The target is the gamma-butyrobetaine hydroxylase-like N-terminal domain-containing protein from Ignavibacteriota.

Target sequence: MKPVKIKVRDKEFLDVTWDNGKLQSIRLSNLRHNCPCAICGAEQEEWGEKYIPLYTREQLTVVKINIVGTYAVSIEWQDGHNTGLYDYEYLYNLFENYPVVNR

Starting minibinder sequence: QSAIEILREIYYLLEIKGLDYRDKEAVREIERLVNAFINKASAKLVKVAQRVASLLKLVKFLRVEDDPGKRRKAIKLVRRLIREIRRVLEAQ

This is the structural model for those sequences.
């Protein structure tokens, strides 16, 4: 499954339309919290239970979304973080694990 | 040039040759190779691509950072990432 449309909505959500027509959304805070890069992994390991995810506005502001090769999306955040490569299977599973519930 | 051949070249420059992180031209060459690897990789190499993307960021950080504590943390992670890259190459 590949994304055909990716957009930021209300400065709060990432919306993806997949090539099978499915539309999924995730809160940007959950997307950032689950960045798969090794730097984020090392930070979470270091802080453990002391990790409190109070993100700044800059940490949650998307400035660019790139298609990487044939297999992933990268996200550049306003704080300069850009090392997360969300492969399509990982991204799809994040949407399933963090569904946006209206009301 | 295959993604694995590029990965070997990255490993060679960082671990075998022993690159000086303060060398701007050396960091530019690592950046070129990392970008080439990431663009050539497939979904089965995505975890390696994530590691080399982080590695590039750390290498660029080490070129300019002077704080010994911050440098020690970055170097520790770089060494871990290089070991993971070696394991991938040895499995080939």
């Amino acid at each position: 499954m590949k994304p055909v449309k990716i957009k930021v909505r209300d400065k709060e959500f990432l919306d993806v339309t997949w090539d099978n027509g499915k539309l999924q959304s995730i809160r940007l805070s959950n997307l950032r919290h689950n960045c798969p890069c090794a730097i984020c992994g090392a930070e979470q390991e270091e802080w453990g239970e002391k990790y409190i995810p109070l993100y700044t506005r800059e940490q949650l502001t998307v400035v660019k979304i790139n298609i990487v090769g044939t297999y992933a999306v990268s996200i550049e955040w306003q704080d300069g973080h850009n090392t997360g490569l969300y492969d399509y299977e990982y991204l799809y599973n994040l949407f399933e694990n963090y569904p946006v519930v209206n009301r | 040039q295959s993604a694995i051949e590029i990965l070997r070249e990255i490993y060679y420059l960082l671990e075998i040759k022993g690159l000086d992180y303060r060398d701007k031209e050396a960091v530019r060459e690592i950046e070129r190779l990392v970008n080439a690897f990431i663009n050539k990789a497939s979904a089965k190499l995505v975890k390696v691509a994530q590691r080399v993307a982080s590695l590039l960021k750390l290498v660029k950080f080490l070129r300019v950072e002077d704080d010994p504590g911050k440098r020690r943390k970055a170097i520790k992670l770089v060494r871990r990432l290089i070991r993971e890259i070696r394991r991938v190459l040895e499995a080939q």

Every structure and binding outcome here is a computed prediction, with no experimental measurement behind it.

## Variant 1

True or false: changing K to L at position 73 would cost the binder some of its binding to the target.

Result: True, binding is predicted to fall. K73, on the binder's helix 4, forms a salt bridge with target E46. With leucine there, the binder has no reliable placement on the target, plausibly because an uncharged side chain cannot pair with the glutamate. The starting sequence remains the working design, on which the next variant is built.

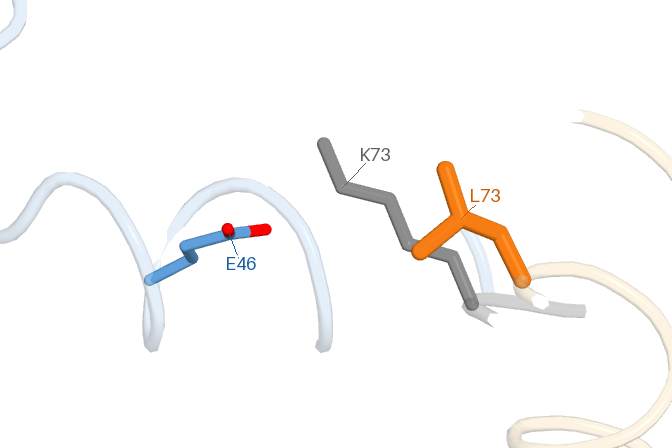
K to L at position 73, with the old side chain in gray, the new one in orange and target E46 in blue. These views use one predicted model apiece and draw its polar contacts as dashes; some don't hold up in repeat predictions, and the text doesn't count them.

## Variant 2

Does a variant with I to A at position 38, S to Y at 42, V to H at 46 and S to Q at 54 bind less well than the working design?

Result: Yes, far less well, by prediction. Binder I38 makes a backbone hydrogen bond to target Y71, which binder V46 rests against and S42 grazes. Binder S54 nestles against target A38 and I39, hydrogen-bonding to the A38 backbone. The variant's position is uncertain. Glutamine may be too long to replace that serine, but no single substitution can be blamed. All are dropped.

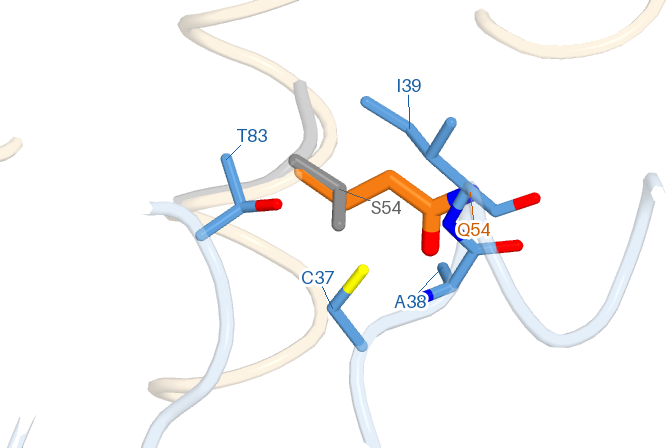
S to Q at position 54, laid onto the earlier pose beside target C37, A38, I39 and T83.

## Variant 3

Could Q to R at position 50 cost the binder some of its grip?

Result: Yes, the modelled grip loosens. Q50, on binder helix 3, lies against target P36 and hydrogen-bonds to the backbone of target L85. Arginine yields no dependable complex, suggesting that a longer, charged side chain suits this spot poorly. Q50 stays.

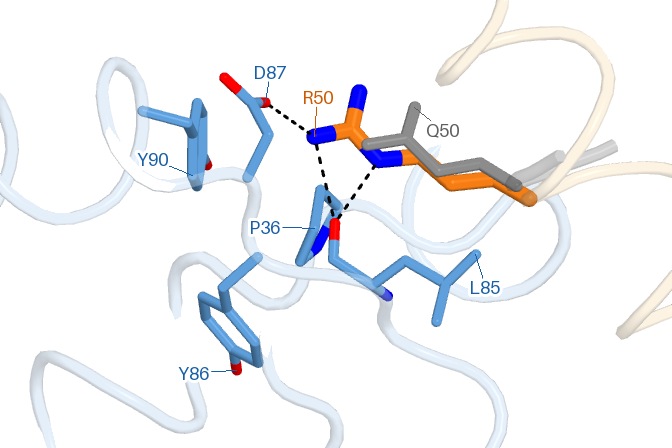
Q to R at position 50, near target P36, L85 and D87.

## Variant 4

Say we put L to F at position 58 into the binder. Gain, loss, or no real change in binding?

Result: A large predicted loss. L58, on binder helix 3, makes a hydrophobic contact with target I39, and the variant cannot be placed with confidence. Phenylalanine is also hydrophobic, so the difficulty may be the size and shape of its rigid ring. L58 stays.

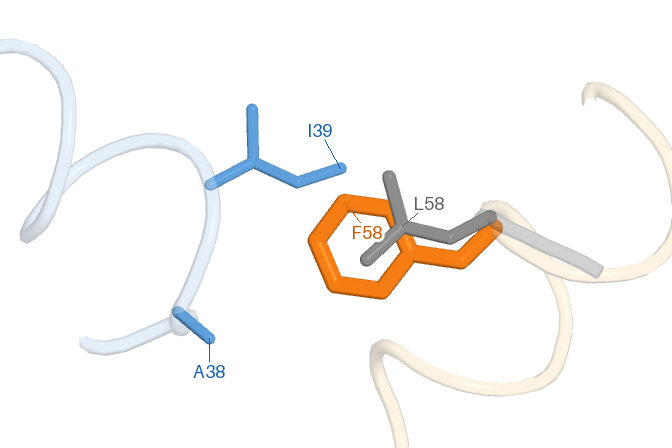
L to F at position 58, beside target A38 and I39.

## Variant 5

After S to T at position 42, how well does this binder bind?

Result: Probably better than before, according to the prediction. Threonine keeps the hydroxyl and adds a methyl group in this binder loop. Both residues only brush target Y71, so the contacts do not explain the gain. T42 enters the working design.

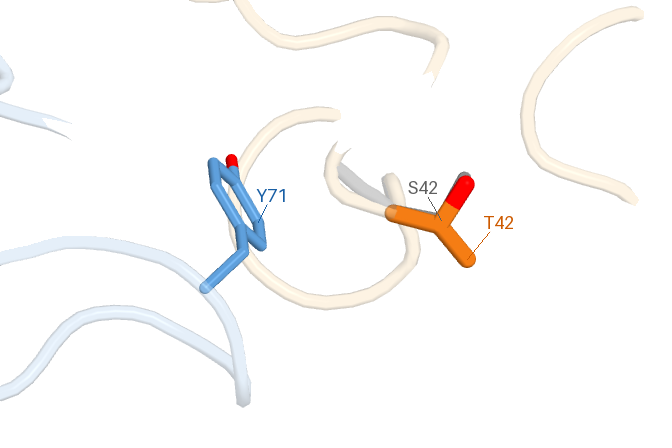
S to T at position 42, near target Y71.

## Variant 6

Do N to Q at position 39, A to S at 49, L to T at 58 and K to L at 73 make this a better or a worse binder?

Result: A much worse binder, as modelled. Beforehand, binder N39 skims target G69, binder A49 and L58 lean on target Y71 and I39 respectively, and binder K73 pairs with target E46. Afterwards, no clear binding arrangement emerges. Making those nonpolar residues polar may add to the harm already seen from leucine at 73. The working design is unchanged.

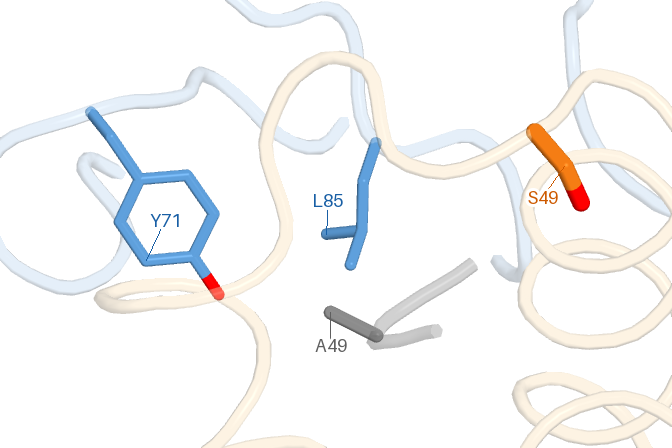
A to S at position 49, laid onto the earlier pose beside target Y71 and L85.

## Variant 7

True or false: V to I at position 46 would cost the binder some binding.

Result: False; predicted binding is retained. Either branched hydrophobic residue on binder helix 3 sits against target Y71 and D87, so there seems to be room for the extra carbon. Binder S54 gains a hydrogen bond to the target I39 backbone, without evident benefit. The working design keeps V46.

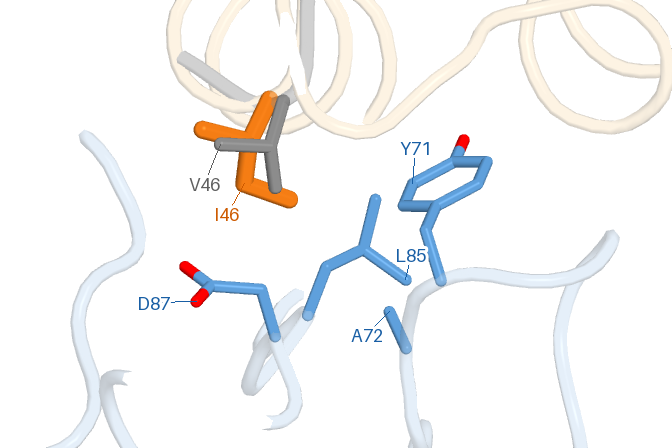
V to I at position 46, among target Y71, A72, L85 and D87.

## Variant 8

Does a variant with A to I at position 49, Q to L at 50, S to L at 54 and K to R at 73 bind less well than the working design?

Result: Yes, it is expected to bind far less well. Binder Q50 and S54 hydrogen-bond to the target backbone at L85 and A38, which leucine side chains cannot do. Isoleucine adds bulk where binder A49 meets target Y71, while arginine keeps the charge that pairs with target E46. Lost bonds and crowding are plausible causes, but there is no trustworthy structure to check. None is kept.

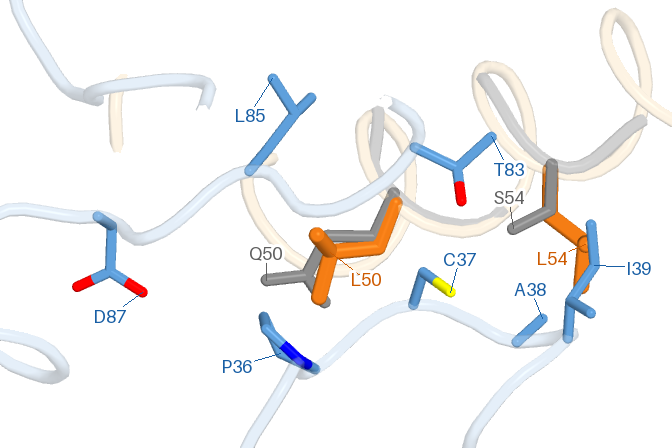
S to L at position 54 and Q to L at 50, laid onto the earlier pose near target P36, A38, I39 and L85.

## Variant 9

Could Q to N at position 50 loosen the binder's grip?

Result: No, the predicted grip tightens greatly. Asparagine keeps glutamine's contact with target P36 and its hydrogen bond to the L85 backbone, and adds packing against target C37 and L85. Binder A53 now meets target T83, and binder S54 bonds to the target I39 backbone. The shorter amide probably lets helix 3 settle closer. N50 joins the working design.

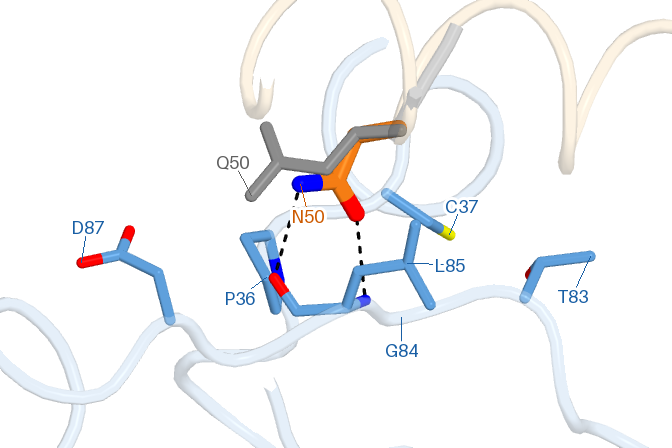
Q to N at position 50, among target P36, C37, T83 and L85.

## Variant 10

Say we combine N to Q at position 39, A to V at 43, L to F at 58 and L to K at 81. Gain, loss, or no real change?

Result: A large computed loss. Binder Q39 bonds to the target G69 backbone, binder V43 reaches target D87, and binder F58 still meets target I39. Helix 4 even adds contacts with target E46 and W47. However, binder K81 only grazes target A38, where leucine packs well, binder N50 loses target P36 and C37, and binder A53 loses target T83. The new contacts apparently cannot make up for the lost packing. The set is discarded.

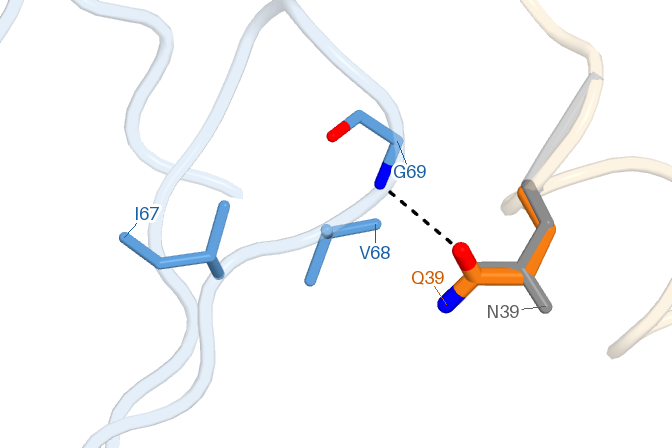
N to Q at position 39, beside target I67, V68 and G69.

## Variant 11

After V to E at position 46, how well does the binder hold its target?

Result: Probably far less well, the prediction says. Binder V46 rests on target Y71 and D87, whereas the glutamate variant finds no convincing placement. Repulsion from the negatively charged D87 is a likely reason, consistent with uncharged isoleucine being tolerated. V46 stays.

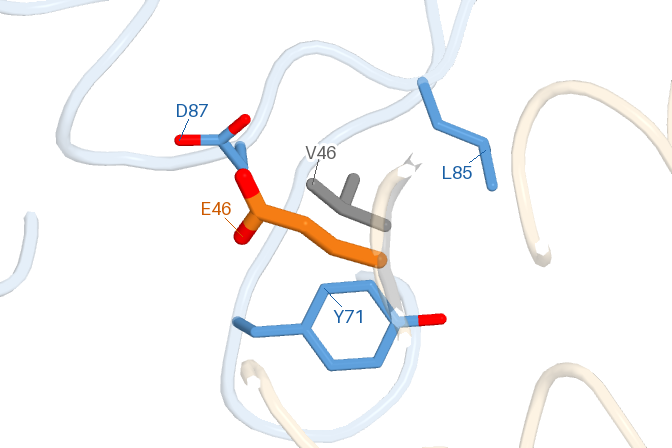
V to E at position 46, near target Y71, L85 and D87.

## Variant 12

Would you expect a better or a worse binder from I to V at position 38, T to S at 42, R to D at 51 and L to I at 55?

Result: A better binder, as predicted. V38, on binder helix 2, keeps the backbone hydrogen bond to target Y71 and the contact with target L85, and adds target V68. Binder positions 42 and 51 touch the target only lightly before and after, position 55 makes no lasting contact, and binder A53 loses target T83. The V68 contact may help, but no substitution is tested alone. All are carried forward, including the return to S42.

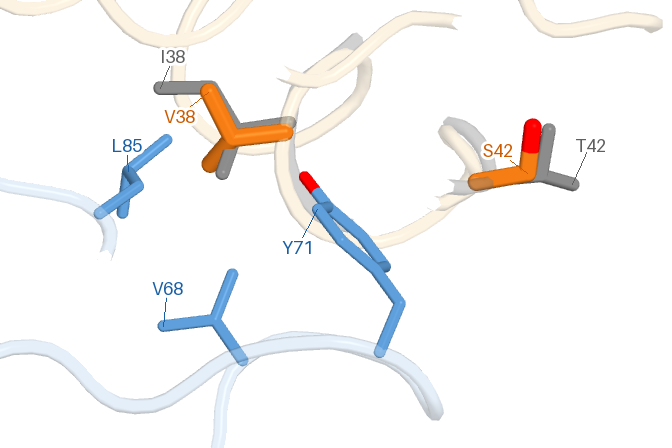
I to V at position 38 and T to S at 42, with target V68, Y71 and L85.

## Variant 13

True or false: A to L at position 43, N to W at 50, K to T at 57 and K to H at 73 would cost some binding.

Result: True, much of the predicted binding is lost. Binder A43 merely brushes target Y71, but binder N50 fits against target P36, C37 and L85. Binder K57 lies along target I39 and T83 and hydrogen-bonds to G80 and N82, while binder K73 pairs with target E46. The variant's placement is unresolved. Tryptophan's bulk and the missing lysines could each contribute, and nothing is adopted.

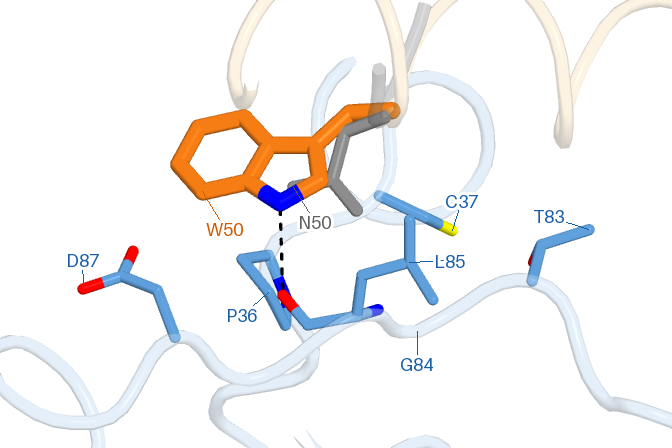
N to W at position 50, among target P36, C37, T83 and L85.

## Variant 14

Does the variant with D to S at position 23 bind less well than the working design?

Result: No, about as well, as computed. Neither residue in this binder loop makes steady contact with the target, which probably explains why removing the charge matters little. D23 stays.

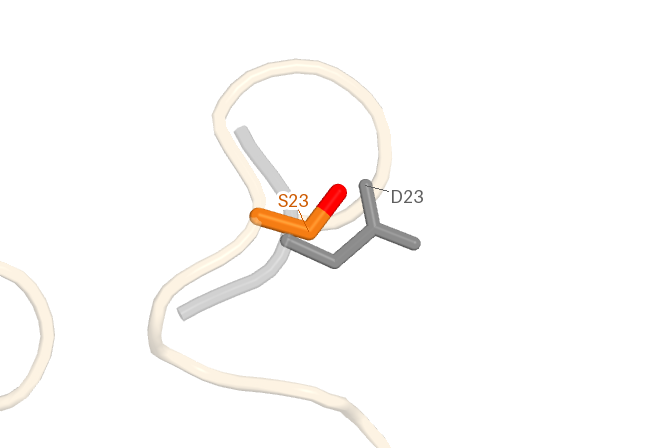
D to S at position 23, with no target residue close enough to be drawn.

## Variant 15

Could A to T at position 41 cost the binder some of its grip?

Result: No, the modelled grip stays much as before. Threonine in this binder loop leans on target Y71 just as alanine does. Binder A43 also comes to rest on that ring, to no clear advantage. The working design keeps A41.

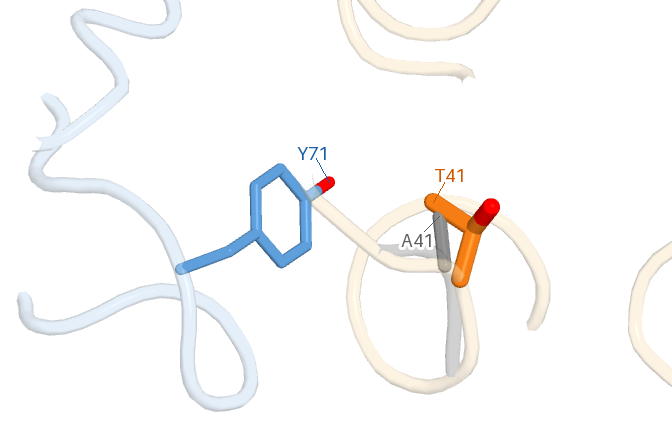
A to T at position 41, beside target Y71.

## Variant 16

Say we introduce S to A at position 42, A to I at 43, K to I at 57 and K to E at 73. Gain, loss, or no real change?

Result: A large loss is predicted. Binder position 42 still skims target Y71, and binder I43 reaches target D87. Binder I57 preserves the packing against target I39 and T83 but loses lysine's hydrogen bonds to the G80 backbone and N82. Binder E73 gives up the salt bridge to target E46 and may repel it. These polar losses probably matter, though their shares cannot be separated. The set is dropped.

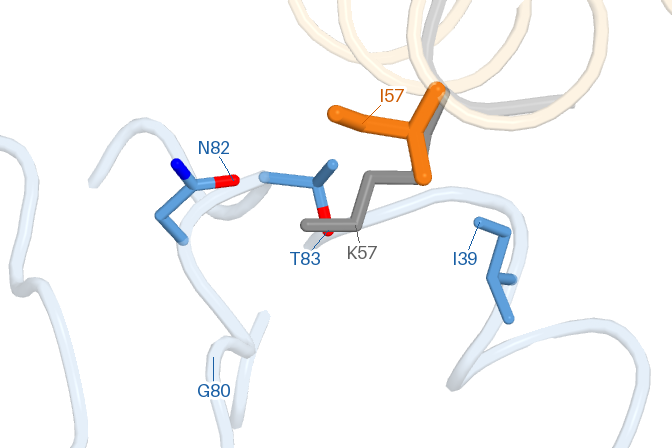
K to I at position 57, near target I39, G80, N82 and T83.

## Variant 17

After N to Q at position 39 alone, how well does this binder bind?

Result: Probably about as well as before, by prediction. N39, on binder helix 2, hardly reaches target V68 and G69, while the longer glutamine hydrogen-bonds to the G69 backbone. That bond may simply replace one with water. N39 stays.

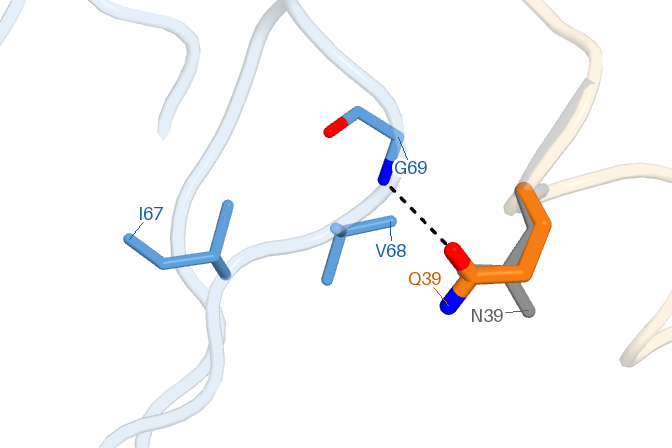
N to Q at position 39, with target I67, V68 and G69.

## What does this target want from a binder?

The best design overall is variant 12, which has a confidently modelled interface and is predicted to bind far better than the start. It carries I to V at position 38, Q to N at 50, R to D at 51 and L to I at 55.

Final sequence: QSAIEILREIYYLLEIKGLDYRDKEAVREIERLVNAFVNKASAKLVKVANDVASILKLVKFLRVEDDPGKRRKAIKLVRRLIREIRRVLEAQ

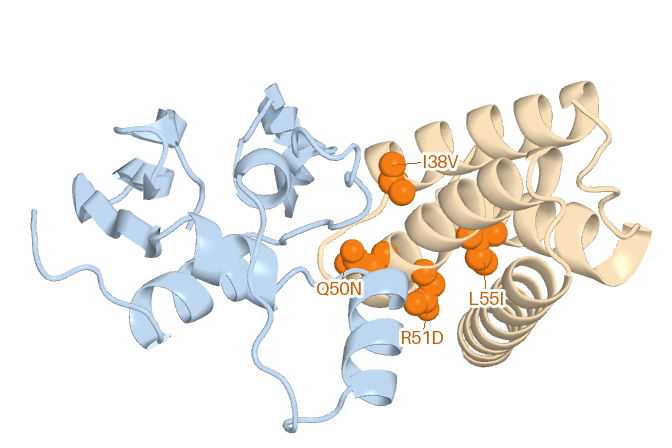
The whole final complex, with the target pale blue, the binder pale orange and side chains that differ from the start as orange spheres.

On binder helix 3, the predictions favor compact polar residues that hydrogen-bond to the target's backbone: N50 to target L85, and S54 to target A38 and I39. Asparagine at 50 gives the largest predicted gain of any single substitution.

They also favor modest aliphatic side chains around those bonds. Binder V38 meets target V68 and L85, binder A41 and V46 flank target Y71, and binder L58, L77 and L81 cover the target helix bearing A38, I39 and A42. Positive residues complete the interface: binder K73 and R80 pair with target E46 and E45, and binder K57 combines packing with hydrogen bonds to target G80 and N82.

The predictions argue against arginine at binder position 50, glutamate at 46, phenylalanine at 58 and removing the charge at 73. Enlarging binder S54 or replacing K57 or L81 also looks unfavorable, though that evidence comes only from combined substitutions. Extra contacts from binder positions 39 and 43 bring no clear predicted benefit.